The site on the RimI acetylase of Streptomyces wuyuanensis posed a mixed chemical problem. Small and nonpolar helical side chains lay beside a strand and several charged residues, so a binder had to cover a water-shy surface while accommodating polar groups around it. All structures were modelled, and every effect on binding is therefore a prediction, not a measurement.

Target sequence: MSDLRTRAAGPADLDAVLAFWKTAAEGTSISDDRDGVERLVARDPAALILAERDGALVGTVIAGFDGWRCHLYRLAVRPDHRRQGIAGALLRAAEERFLRLGGRRGDAMVLDRNESAHPAWRAAGYAPEPQWSRWVKPLA

Starting 67-residue minibinder: SDVFDLNQPWTPEDAALFEQLQRERLGSEEAYQRFLAGLERGDPAAREIMYDIINDFIDEAWERRNQ

Folding the sequences together gives this model.
Amino acid sequence: MSDLRTRAAGPADLDAVLAFWKTAAEGTSISDDRDGVERLVARDPAALILAERDGALVGTVIAGFDGWRCHLYRLAVRPDHRRQGIAGALLRAAEERFLRLGGRRGDAMVLDRNESAHPAWRAAGYAPEPQWSRWVKPLA
Amino acid sequence: SDVFDLNQPWTPEDAALFEQLQRERLGSEEAYQRFLAGLERGDPAAREIMYDIINDFIDEAWERRNQ
């Protein structure tokens, strides 16, 4: 039987989380450095959700809530032969958090060049909103 | 890597696998449209089906890469 559990990350978890993400993405975004994740957890202690099995980190999701909008980031999982439903458990935990906070919609950042993943996100209930685009400016 | 980040790029093979598994679970275009309508309404049963499809995909994609 599965021993999969989800819980919020604390400061002591951040080294393991950063190492976990490094194996998944090989690259980093500017907000994925240790200082950025420390600020995330300090400002919103329940936003970074971990999935653990037998005490080992097997998945993450950031269920970000800015007081207005709900955002999914870093949905990352390490599956194995046990088929424990790690991704579903993380999505459930994130969406339940959004509902408790009064959220009515979630969004996810999906890379534009990743057109092959768009059908999967649609099946998960997400749709692109082409009337909006993301404009960015480096501040430092 | 044995870690999947679903916000990262998918291969065409992964996308095709996901569509196959979704079709297998839902069975018909009519069932698929009912499922999408349920998701749009926030139907908890539709959300549970969605979680199951994603779990099936991750597990099968992992097995293919590790076989």

The binder met the target mainly through its N-terminal loop and third helix. Replacements were always made in the binder, and the contact partners named for them belong to the target. The starting design served as the initial running best.

The first mutant carried F4I. Loop residue F4 had packed against target P79 and shared a backbone hydrogen bond with V77. F4I was expected to weaken binding. No reliable pose was obtained, so the cause could not be traced to a contact.

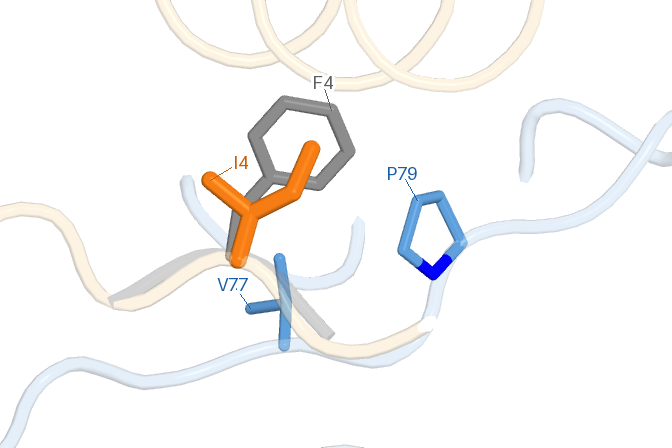
F4I beside target V77 and P79, with the old side chain gray, the new one orange and target residues blue. Dashes in these pictures mark polar contacts in a single prediction; a bond that most other predictions lack is treated as absent in the text.

V3Y altered the neighboring loop residue, which had nestled among target F20, A24, V77 and R78. In the prediction, it rendered the binder less potent. The mutant could not be placed with confidence; tyrosine's hydroxyl may have suited this largely nonpolar spot poorly.

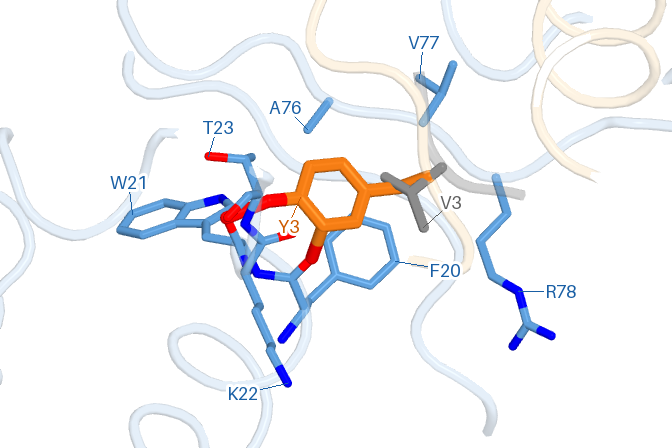
V3Y with target F20, T23, V77, R78 and nearby residues.

D2L replaced a loop aspartate that had lain against target R78 and formed a salt bridge with it. With D2L, the binder likely ranked below the running best. Its placement was uncertain, although leucine clearly could not reproduce the charge pairing.

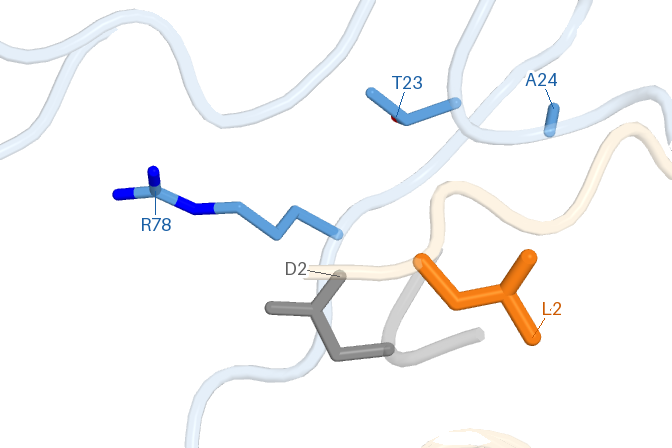
D2L with target T23, A24 and R78.

F18Q changed a first-helix residue that had rested on target A120 and A123. Judged against the running best, it conferred greatly improved predicted binding and was carried forward. Q18 packed against P119 and A123, while binder L6 took up contact with A120. Binder N7 exchanged a hydrogen bond to the R74 backbone for one to W121, although the loop also lost other contacts and binder E48 neared the like-charged E96. Removing the ring may have let the loop settle more favorably.

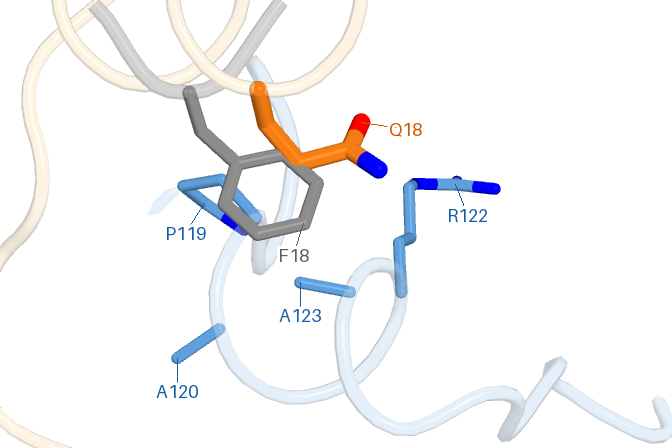
F18Q with target P119, A120, R122 and A123.

F4I was next combined with W62K. F4 had kept its backbone bond to target V77, and third-helix W62 had covered P79, D80 and H81. Under this pair, the modelled interface became much weaker, and no dependable pose emerged. Losing tryptophan's broad face was a plausible cause, but W62K was never tested alone.

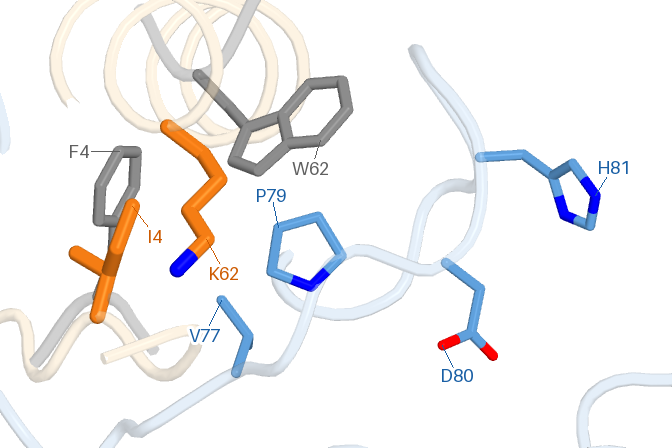
F4I and W62K with target V77, P79, D80 and H81.

Another mutant joined L6M with I54F. L6 had bonded to the target L75 backbone and packed against L75, A120 and W121; third-helix I54 had touched A87, A120, A123 and A124. The pair was predicted to help binding and entered the running best. M6 preserved leucine's contacts, whereas F54 gave up A120 and reached L75 and L91, and binder M50 left A123. The ring may have filled this nonpolar patch more completely, although neither replacement could be credited separately.

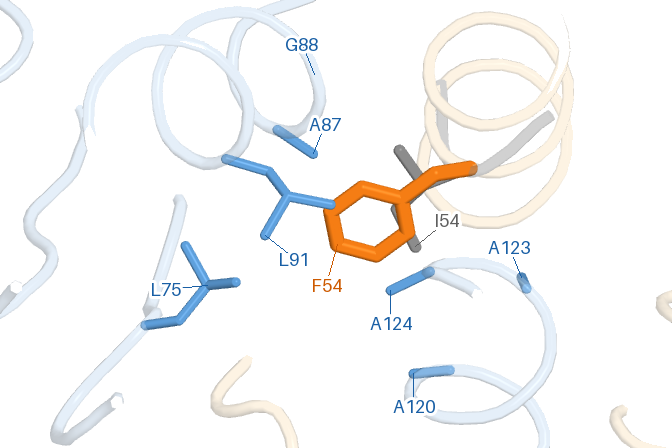
I54F among target L75, A87, L91, A123, A124 and their neighbors.

M6R placed a charge where methionine had lain against target L75, A120 and W121. It was expected to weaken binding. The binder adopted a different pose, in which R6 had no persistent partner. Burying a guanidinium group among nonpolar side chains was probably too costly.

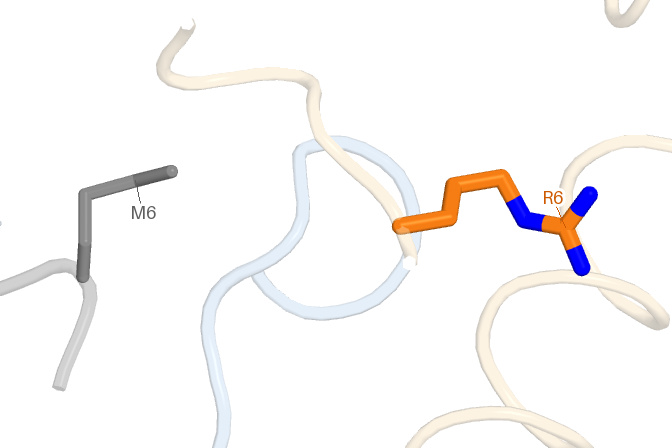
M6R, with the old binder laid onto the new pose and no target residue close enough to be drawn.

F4I was then made alone in the current running best, where F4 held the target only through its backbone bond to V77. It rendered the binder more potent in the prediction and was retained. I4 kept that bond, and distant binder E63 gained packing against H81. These contacts did not explain the gain well. Because the same replacement had been unfavorable in the starting design, its effect appeared to depend on the surrounding sequence.

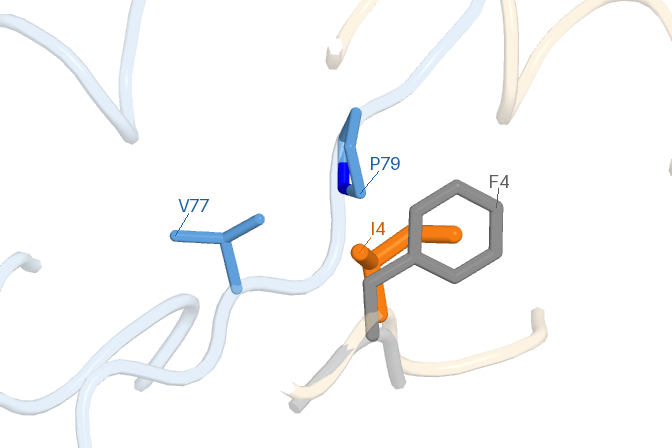
F4I beside target V77 and P79.

D5T removed a loop aspartate that had formed a salt bridge with target R74. The mutant likely ranked alongside the running best as a binder and was not adopted. T5 lay against E26, and binder I4 touched P79, while M6 lost its backbone bond to L75. Either these changes offset one another or the salt bridge contributed little.

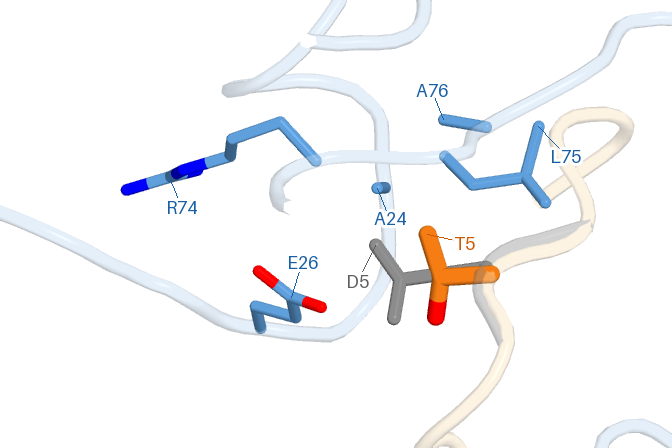
D5T with target A24, E26, R74, L75 and A76.

S1Q and D5L together changed the terminal serine, which had no lasting contact, and the aspartate paired with target R74. Relative to the running best, they conferred sharply diminished predicted binding. Q1 only grazed T23 and R78, and L5 packed against R74. Binder M6 lost A120, and N7 lost both V110 and its bond to the L111 backbone. Given the result for D5T, this loosening of the loop seemed a likelier cause than the missing salt bridge alone.

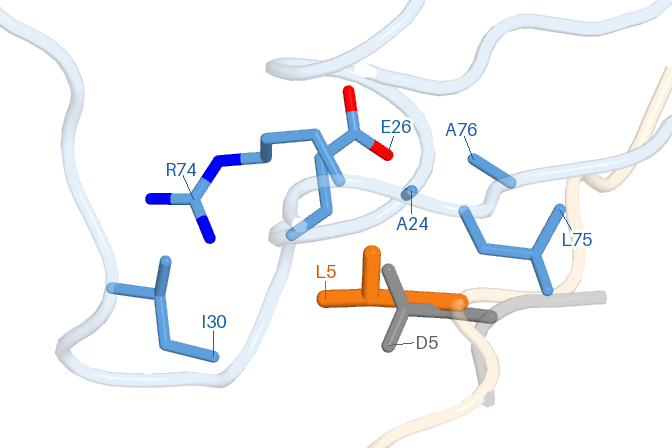
D5L with target E26, R74, L75 and nearby residues.

D14Y enlarged a first-helix residue that had merely brushed target P119. Under this replacement, the computed interface became far weaker, and the complex could not be modelled confidently. The slight original contact offered no explanation, though the ring might have crowded the target helix.

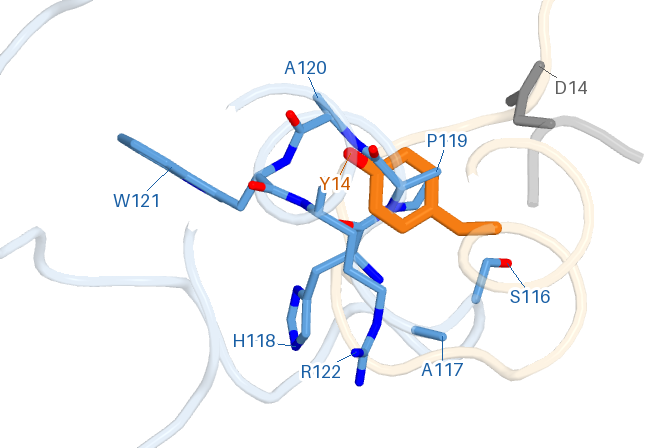
D14Y beside target S116 through R122, with the mutant laid onto the earlier design's pose.

M6F and F54E altered two residues that had both touched target L75, with M6 also against A120 and W121, and F54 against A87, L91, A123 and A124. The combination was predicted to hurt binding severely. The pose shifted: F6 kept methionine's contacts and added V77 and a backbone bond to W121, but E54 scarcely reached A120. Binder N7 left V110 and L111 and met Y73. A carboxylate on a nonpolar patch was the likelier liability, although it was not isolated.

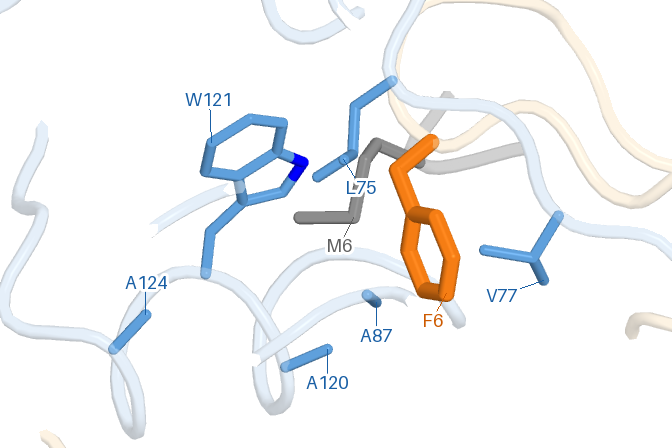
M6F among target L75, V77, A87, A120, W121 and A124.

E60R reversed the charge of a third-helix residue that had formed a salt bridge with target R83. It was expected to weaken binding. R60 sat close to R83, and binder E63 lost its hold on H81, as did N7 on V110. Repulsion between the arginines probably unsettled this end of the helix.

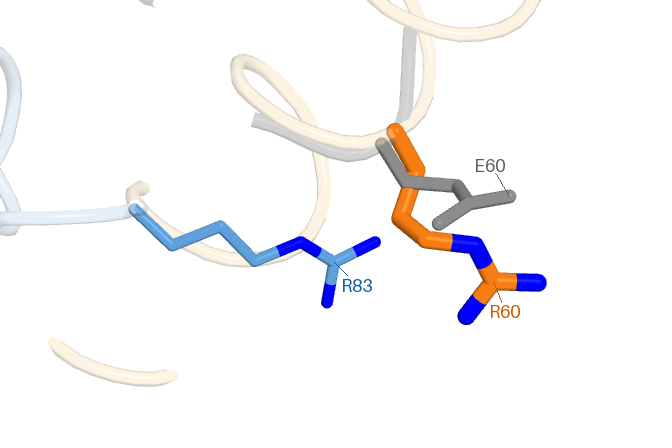
E60R beside target R83.

E48D and N55D were introduced together in the third helix. E48 had paired with target R92 while lying near E96, and N55 had packed on G85 and hydrogen-bonded to the G88 backbone. They rendered the binder far less potent in the prediction, leaving no trustworthy pose. The shorter D48 might have fallen short of R92, and D55 lacked asparagine's hydrogen-bond donor, but their effects could not be separated.

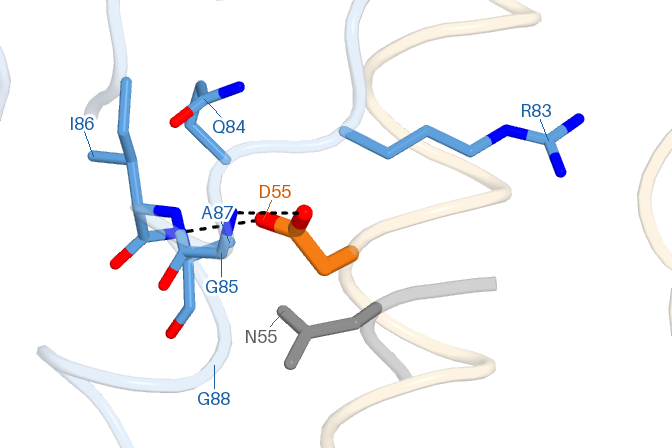
N55D beside target R83 through G88.

V3F enlarged the loop valine that now lay against target F20, T23, A24 and R78. With it, the binder likely ranked level with the running best, which was kept. F3 touched the same residues; binder I4 gained P79 and F54 gained G88, while D5 lost its salt bridge to R74. A ring evidently fitted here, suggesting that tyrosine's earlier penalty arose from its hydroxyl or the different background rather than size alone.

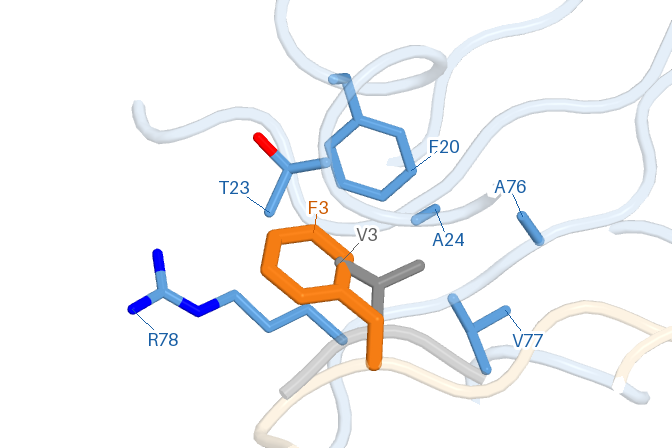
V3F with target F20, T23, A24, R78 and adjacent strand residues.

F57A and D59G truncated two third-helix residues. F57 had covered target P119, A120 and A123, and D59 had rested against R83. Compared with the running best, the pair conferred greatly diminished predicted binding, with no well-defined pose. Lost aromatic packing and glycine's tendency to destabilize helices could each have contributed.

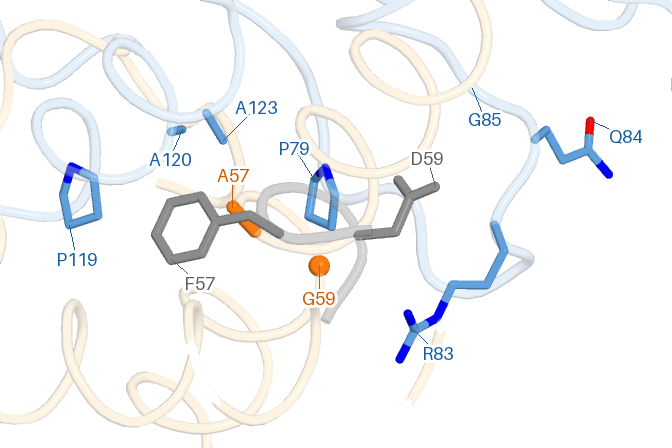
F57A and D59G with target R83, P119, A120, A123 and nearby residues.

N7K replaced a loop asparagine that had hydrogen-bonded to target W121 and the backbones of M109 and L111, while packing against V110 and L111. Under N7K, the modelled interface became much weaker. The pose moved, K7 found no stable partner, and binder V3 lost F20, A24 and R78, despite some new third-helix contacts. Lysine presumably could not mimic a compact amide that both donates and accepts hydrogen bonds.

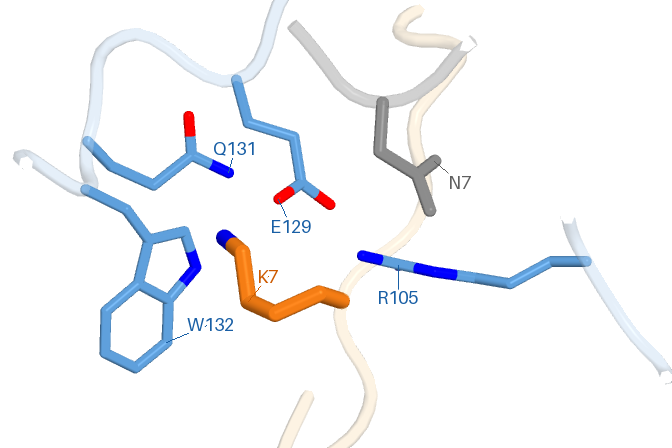
N7K with target R105, E129, Q131 and W132, the old binder being laid onto the new pose.

M50I was paired with F54Y. M50 had touched target L91, A124 and G125, next to the patch that F54 covered from L75 to A124. The pair was predicted to hurt binding greatly, and no credible pose was found. Either the branched isoleucine or a hydroxyl buried among nonpolar residues might have disrupted the fit.

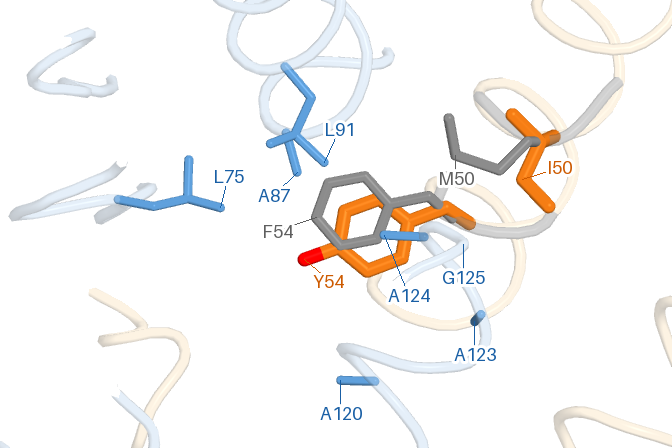
F54Y and M50I with target L75, L91, A124, G125 and neighboring residues.

The best design overall carried F4I, L6M, F18Q and I54F. It had a confidently modelled interface and was predicted to bind far better than the starting design.

Final sequence: SDVIDMNQPWTPEDAALQEQLQRERLGSEEAYQRFLAGLERGDPAAREIMYDIFNDFIDEAWERRNQ

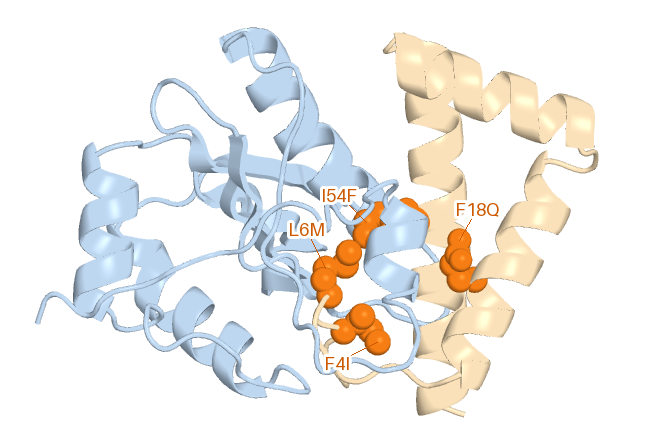
The final complex, with the target pale blue, the binder pale orange and side chains that differ from the start as orange spheres.

The predictions favored a binder whose loop paired its backbone with target L75 and V77, offered a nonpolar side chain at position 6 to L75, A120 and W121, and kept asparagine at 7 to bond with M109, L111 and W121. Valine or phenylalanine served at binder position 3, threonine was tolerated at 5, and isoleucine was preferred at 4 only after other replacements. Near target P119, glutamine was strongly favored over phenylalanine at binder position 18.

On the binder's third helix, the favored design placed F54, flanked by M50 and F57, over the nonpolar surface around target L91, A123 and A124. N55 met the G88 backbone and W62 covered P79 to H81, although the evidence for these helix positions came from paired replacements. Acidic residues suited the target's arginines, most clearly binder E60 opposite R83, and D2 was better kept than replaced by leucine. The predictions disfavored a positive charge at binder positions 6, 7 or 60, tyrosine at 3 or 14, and combinations that put a polar group at 54 or removed the aromatic ring at 57 or 62.